# Reshaping a nanobody against a helix-turn-helix protein

The surface this nanobody covers consists mainly of a short helix and a nearby loop on a helix-turn-helix domain-containing protein from Bifidobacterium. All structures and binding outcomes here are computational estimates, and none has been measured.

Target sequence: MSTAVIGSEPYISDDDVVSRMPGMTKGNLAQLRYTGKGPKFYKPSPRVVLYKWSDVQAWIEGHAQMRTR

Starting nanobody: QVQLQESGGGLVQAGGSLRLSCAASGTTSNINAMGWYRQAPGKERELVAGINSDGATYYADSVKGRFTISRDNAKNTVYLQMNSLKPEDTAVYYCAVSDFYDMSEPDDVDYWGQGTQVTVSS

Structure prediction before any mutation:
């Protein structure tokens, strides 16, 4: 059996998030960061923002809905 | 290099309005976020409002509903319409720009304006 080490999930940029999420823009994603209403993100230094795709997916699924009222 | 030219500050009575503007010139092709910070005496500089090149806006809770940010991308100019002004809005207002889409902290800012005083008397 493979004993491949599964390291931590790779970090992705806000560009990567936008490219994978229909309807999202970099500006709206930044607005979500400011309000605290978006996916978990990491800011290790000025002008750098990183995500894990799993956190983005969890955030999307946390908004699952069955009706629009 | 980016140069910022601010205007529109001044003295106003409580309940009044002011409109700030800030024009960016120079190497402006990478400006993504534009906005305003303010600093009252004895306090840290805080974000007031920001707007990204795709039109997304964000506001401090203390100004939401009273202030409106807008930008003219053709002129590289950002505006802050300040309505229903209160004495606690008294501060030096700084234009801020960045090639990053997030200006939630001062270290995200690439260029600062010189500051313009806004004074709201009771």
């Amino acid at each position: 059996m493979s004993t491949a080490v599964i390291g931590s999930e790779p970090y992705i940029s806000d560009d990567d998030v936008v490219s994978r999420m229909p309807g999202m823009t970099k500006g709206n994603l930044a607005q979500l960061r400011y309000t605290g209403k978006g996916p978990k993100f990491y800011k290790p230094s000025p002008r750098v923002v990183l995500y894990k795709w799993s956190d983005v997916q969890a955030w999307i699924e946390g908004h699952a809905q069955m009706r629009t009222r | 290099q980016v140069q910022l030219q601010e205007s529109g500050g001044g003295l106003v009575q409580a309940g009044g309005s002011l409109r700030l503007s800030c024009a960016a010139s120079g190497t402006t092709s990478n400006i993504n976020a534009m906005g305003w910070y303010r600093q009252a005496p004895g306090k840290e500089r805080e974000l007031v409002a920001g707007i990204n090149s795709d039109g997304a806006t964000y506001y401090a809770d203390s100004v939401k509903g009273r202030f409106t940010i807008s930008r003219d991308n053709a002129k590289n100019t950002v505006y802050l319409q300040m309505n229903s002004l209160k004495p606690e809005d008294t501060a030096v207002y700084y234009c801020a720009v960045s090639d990053f889409y997030d200006m939630s902290e001062p270290d995200d800012v690439d260029y600062w304006g010189q500051g313009t005083q806004v004074t709201v008397s009771s």

Numbering runs sequentially along each chain, without an antibody scheme. Each candidate makes swaps in the parent sequence, the best binder so far.

## The binder's CDR2 and CDR3 loops

Given D99L and F100M in CDR3, the binder is predicted to bind less readily than the starting sequence. Neither version settles into a reliable pose, so contacts cannot explain the difference.

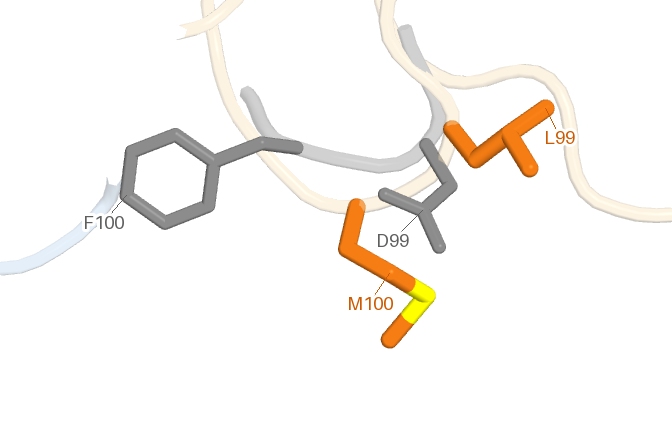
D99L and F100M, with the old binder overlaid on the new pose: old side chains are gray, new ones orange, and target residues blue, though none is near enough to appear here. Dashes in these pictures mark polar contacts in a single prediction; a bond that most other predictions lack is treated as absent in the text.

The next candidate carries Y59M and Y101W, and its predicted affinity rises. A credible pose emerges, with W101 against target K26 and G27 and the backbone of M59 hydrogen-bonded to target Y34. Glycine leaves an opening on the helix that may suit a broad indole ring, though neither swap is tested alone. Both enter the parent sequence.

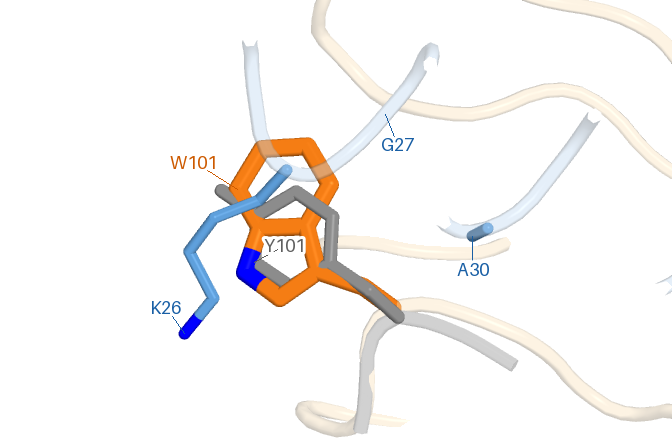
Y101W beside target K26, G27 and A30.

With Y58M and D107G in place, the binder is predicted to outperform the parent sequence, and both swaps are kept. Methionine rests on target Y34 as tyrosine did, while position 107 goes from packing against target P46 to grazing P46 and R47. These contacts offer no clear reason for the gain.

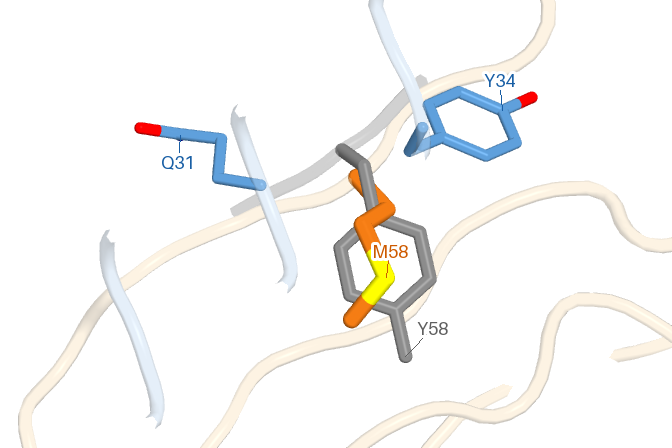
Y58M beside target Q31 and Y34.

## Polar contacts on the target's helix and loop

Carrying D54Y and D110E, the binder is expected to bind far less readily. In the parent sequence, D54 hydrogen-bonds to target T25 and the G27 backbone, and D110 forms a salt bridge with target R47. The candidate has no dependable pose. Aspartate suits the exposed backbone at the start of a helix, where tyrosine may be too bulky.

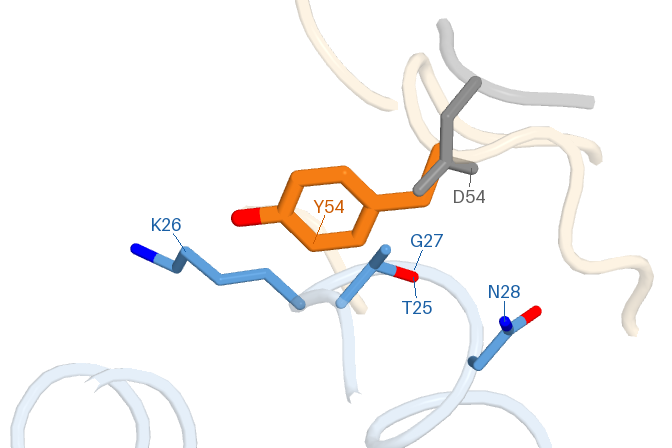
D54Y overlaid on the earlier pose, near target T25, G27 and N28.

When the swaps are S104R and D110E, predicted affinity holds about steady, and neither is kept. S104 only brushes target K43, whereas arginine reaches the backbone of target Y34 with a hydrogen bond. E110 still touches target R47 but loses the salt bridge. The changes may offset each other, or both may matter little.

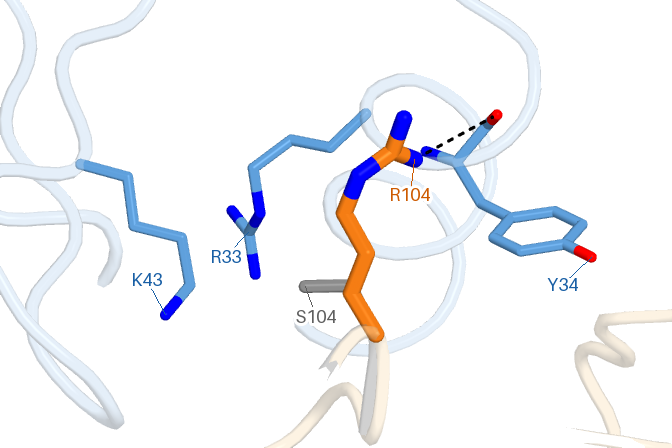
S104R among target R33, Y34 and K43.

With W101D and D108W, the binder falls far behind the parent sequence in the predictions, and its placement becomes uncertain. The swaps remove both the ring covering target K26 and G27 and the aspartate that pairs with target K43 and hydrogen-bonds to R47. Either loss could be responsible.

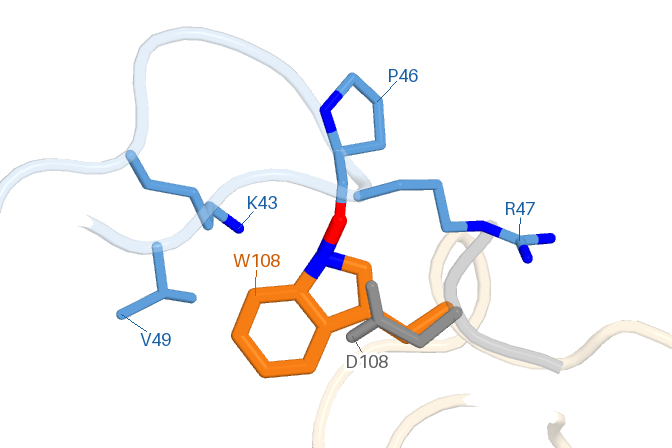
D108W near target K43, P46 and R47.

## CDR2 opposite target G27

Bearing N52T alone, the binder is predicted to bind far more readily, and this becomes the parent sequence. Threonine lies against target G27 as asparagine did, while binder M58 gains contact with target Q31. The branched, less polar side chain may seat CDR2 more snugly on the helix.

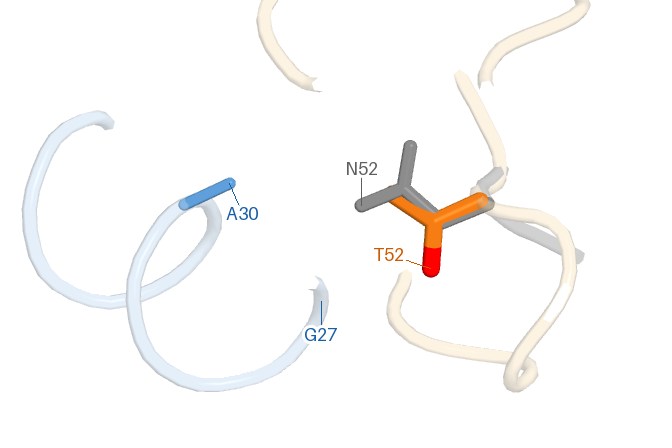
N52T facing target G27 and A30.

T52D changes the same position, and computed affinity drops sharply. Threonine's packing against target G27 gives way to an unresolved pose. A plausible reason is the cost of burying a charge against glycine, which has no side chain to compensate it.

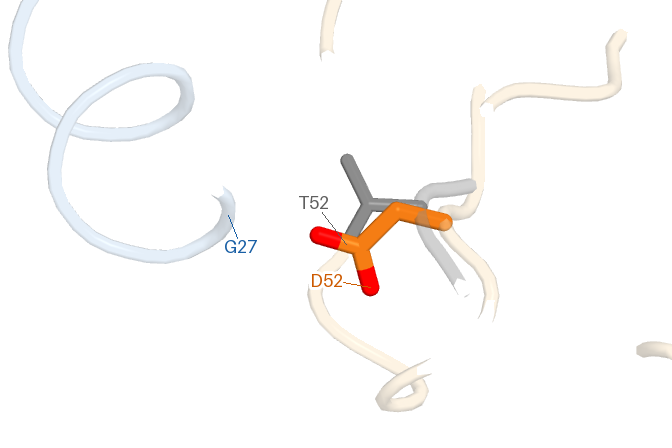
T52D facing target G27.

## CDR3 around target K43

With M59F and E105F in place, the binder is predicted to underperform the parent sequence. Position 59 keeps its backbone hydrogen bond to target Y34. F105 leans on target K43 but lacks glutamate's salt bridge to it and its contact with target P46, suggesting that a ring replaces the charge poorly.

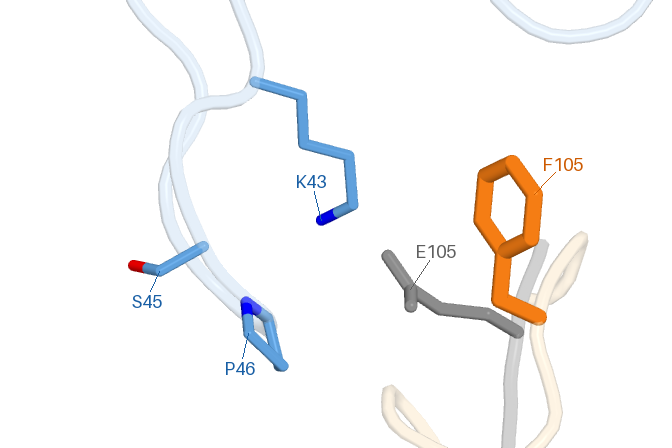
E105F beside target K43, S45 and P46.

Given S104N, the binder is expected to bind much as before, so serine stays. A glancing contact with target K43 is traded for packing against target Y34. Together with the arginine candidate, this suggests a tolerant position where extra contact adds little.

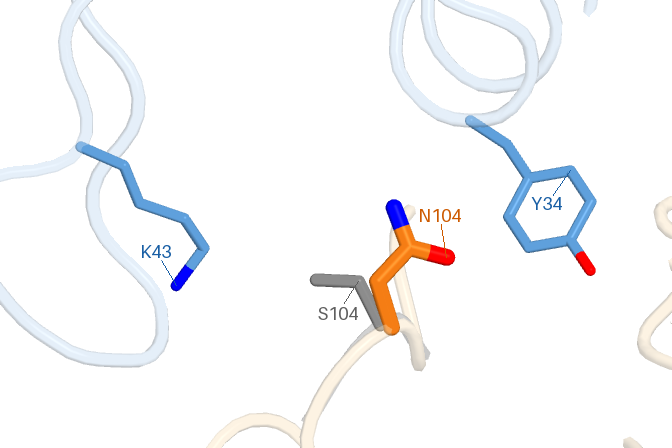
S104N with target Y34 and K43.

Another candidate combines W101K and E105Y, and modelled affinity falls steeply. No reliable pose remains to replace the tryptophan's packing on target K26 and G27 or the glutamate's salt bridge to target K43. Both swaps make the binder more positive, which probably suits this basic surface badly.

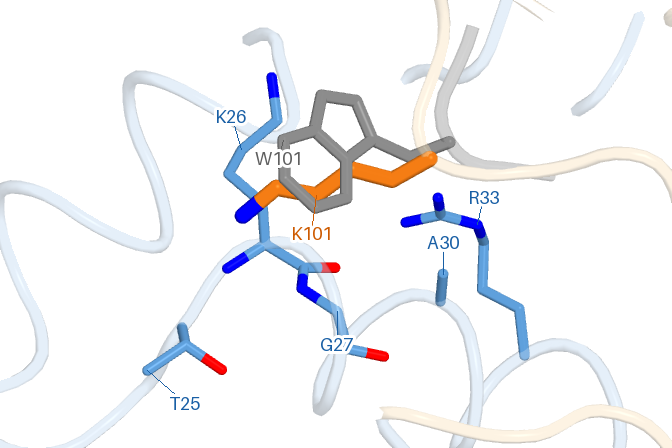
W101K overlaid on the earlier pose, near target K26, G27 and R33.

## The start of the target helix and the neighboring loop

With T52F and V109I, the binder outperforms the parent sequence in the predictions, and both swaps carry forward. F52 extends the packing from target G27 to A30, while position 109 makes no lasting contact before or after. Binder W101 gains a backbone hydrogen bond to target R33. Meanwhile, binder A56 and M58 release target Q31, and M59 loses its bond to target Y34. Broader helix coverage may explain the gain, but an indirect effect of I109 remains possible.

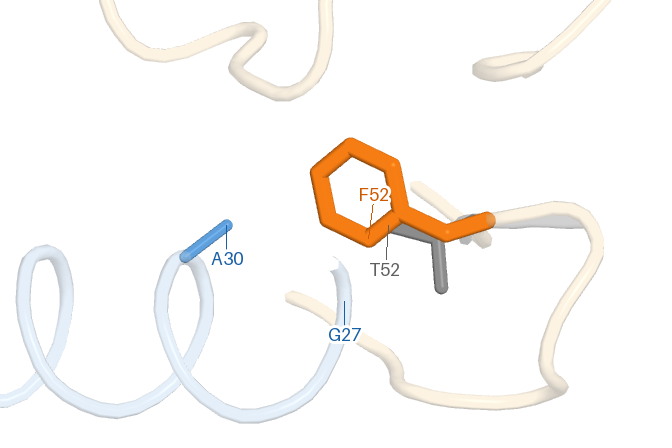
T52F facing target G27 and A30.

Carrying D54N and F100W, the binder is predicted to bind far less readily. N54 retains the hydrogen bond to target T25 but loses the one to the G27 backbone. W100 touches only target R47, where phenylalanine also covers V48 and V49. Even conservative swaps can apparently spoil a close fit.

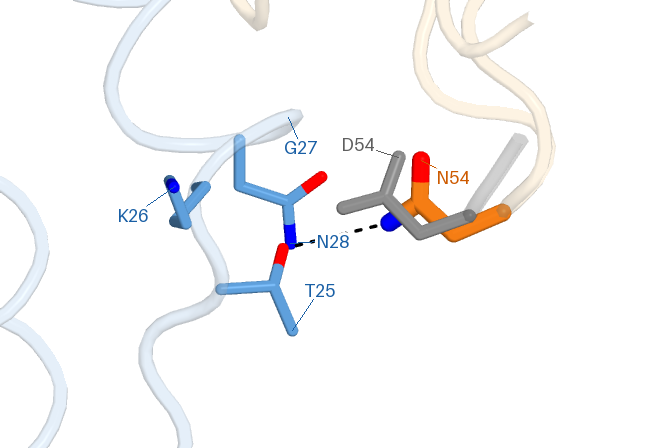
D54N near target T25, G27 and N28.

When those positions receive D54S and F100Y instead, predicted affinity again plunges. Serine merely grazes target G27, forming none of aspartate's hydrogen bonds. Y100 hydrogen-bonds to the backbone of target R47 and V48 but stops packing against V48 and V49. The new polar contacts seem insufficient to repay the combined losses.

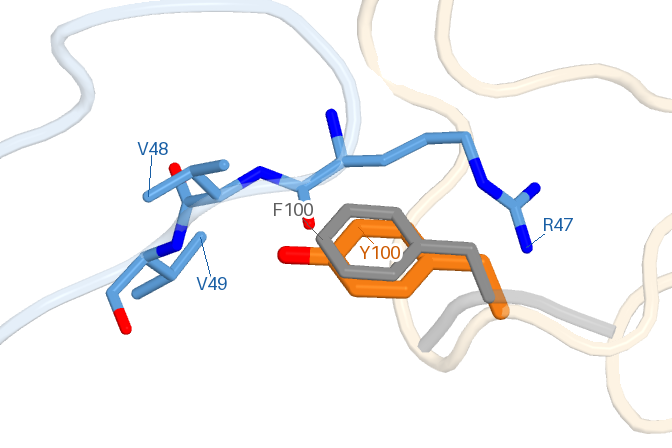
F100Y beside target R47, V48 and V49.

With F52L and E105D in place, the binder is computed to trail the parent sequence by a wide margin. Leucine touches target G27 but no longer A30, and aspartate keeps the salt bridge to target K43 but leaves P46. Each smaller side chain preserves the general chemistry, so lost reach is a likely explanation.

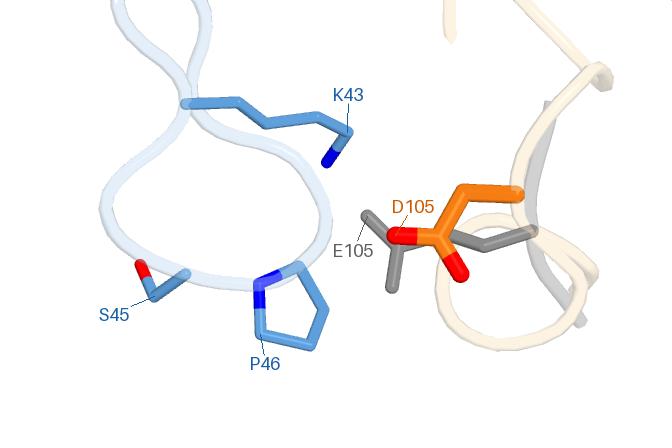
E105D beside target K43, S45 and P46.

## CDR3 between target R33 and R47

Given D102Y and E105D, the binder is expected to bind far less readily. Position 102 exchanges its salt bridge with target R33 for packing against R33, F41, K43 and V49. Position 105 loses its hold on target K43 and P46, and the backbone of binder D108 loses its bond to target R47. Wider packing apparently cannot make up for these polar contacts.

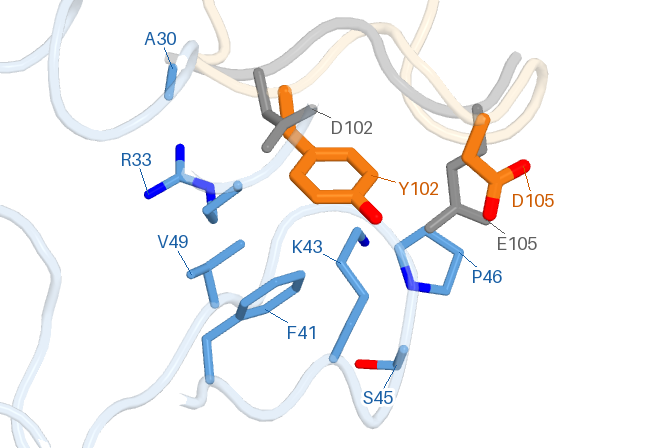
D102Y and E105D among target R33, F41, K43, P46 and V49.

The swaps F100Y and W101L alter adjacent rings, and modelled affinity falls sharply. Y100 leaves the target loop to hydrogen-bond with target D15 and K26, while L101 moves from the helix to target R47 and V49. Binder D102 gains contact with target A30 and I109 with target R47, but S98 and D99 let go of that arginine, and E105 leaves target P46. The original rings may help keep CDR3 aligned.

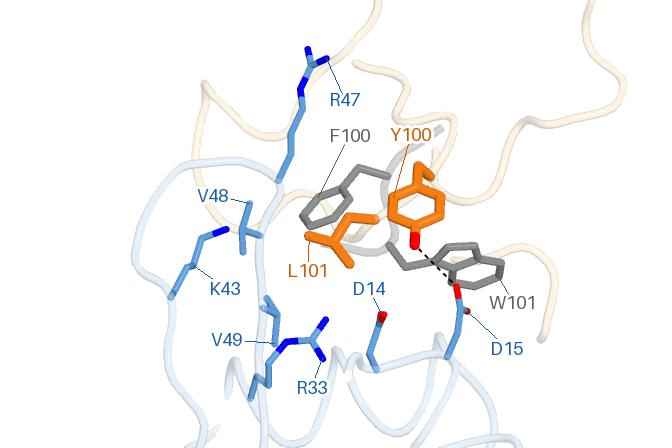
F100Y and W101L among target D15, R33, R47 and V49.

With D108I alone, the binder is predicted to underperform the parent sequence. Isoleucine rests on target P46 and keeps its own backbone bond to R47, but cannot reproduce aspartate's salt bridge to target K43 or its bond to the R47 backbone. Binder D102 switches from target R33 to K43, perhaps filling the vacancy, while S98 loses target R47 and F100 loses target V48.

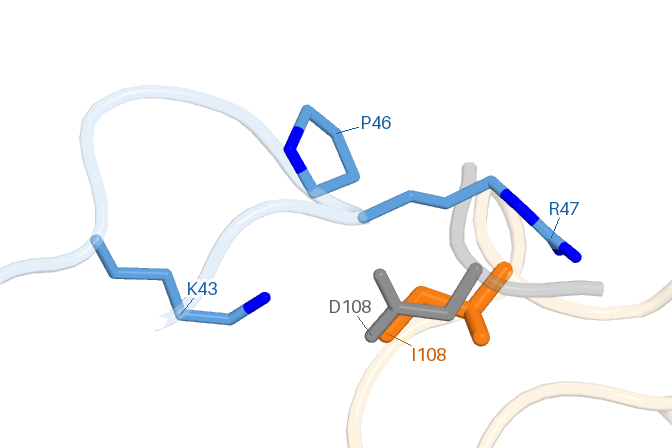
D108I near target K43, P46 and R47.

Bearing T57I and F100L, the binder is predicted to bind far less readily. Position 57 keeps its backbone hydrogen bond to target Q31. L100 contacts target R47 but misses V48 and V49, and binder S98 loses its bond to that arginine. Reduced hydrophobic coverage is a plausible cause, although the swaps are not separated.

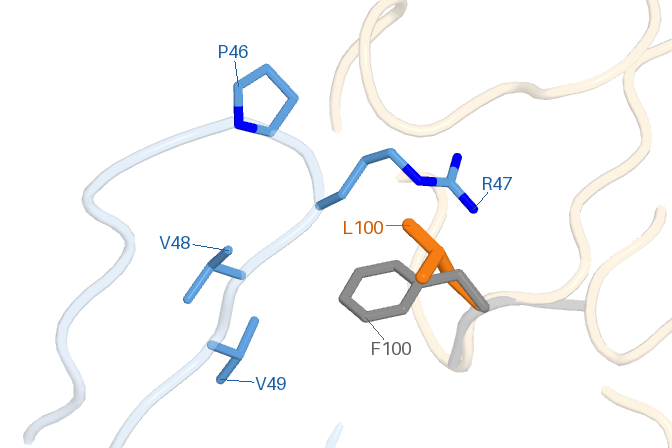
F100L beside target R47, V48 and V49.

## The whole interface

The best design is the candidate that introduces T52F and V109I. It differs from the start by N52F, Y58M, Y59M, Y101W, D107G and V109I, and has a confidently modelled interface and far better predicted binding.

Final sequence: QVQLQESGGGLVQAGGSLRLSCAASGTTSNINAMGWYRQAPGKERELVAGIFSDGATMMADSVKGRFTISRDNAKNTVYLQMNSLKPEDTAVYYCAVSDFWDMSEPGDIDYWGQGTQVTVSS

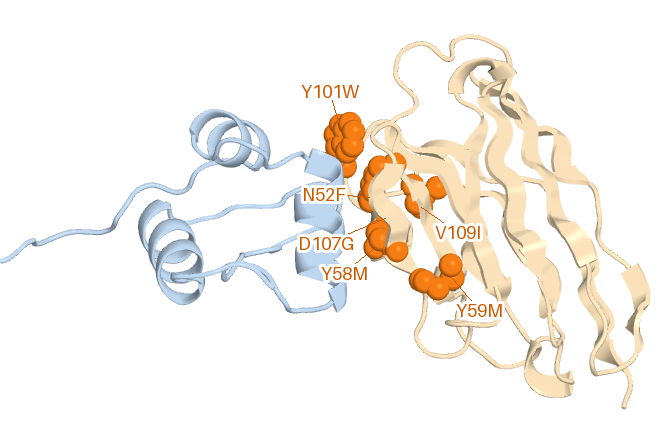
The final complex, with the target pale blue, the binder pale orange and side chains that differ from the start as orange spheres.

On the target helix, the predictions favor broad rings and a well-placed acid: F52 over target G27 and A30, W101 over target K26 and G27, and D54 bonded to target T25 and the G27 backbone. Farther along, the backbone of binder T57 meets target Q31, while binder M58 and framework L47 rest on target Y34.

In CDR3, they favor phenylalanine at 100 against target R47, V48 and V49, surrounded by acids that match the target's positive charges. D102 pairs with target R33, E105 and D108 with target K43, and D99 and D110 with target R47. Binder position 104 appears tolerant of other polar side chains.

The predictions argue against aspartate at 52 and against trading these acids for hydrophobic residues. They also disfavor replacing D54, F100 or W101, or shortening E105, although that evidence comes from paired swaps.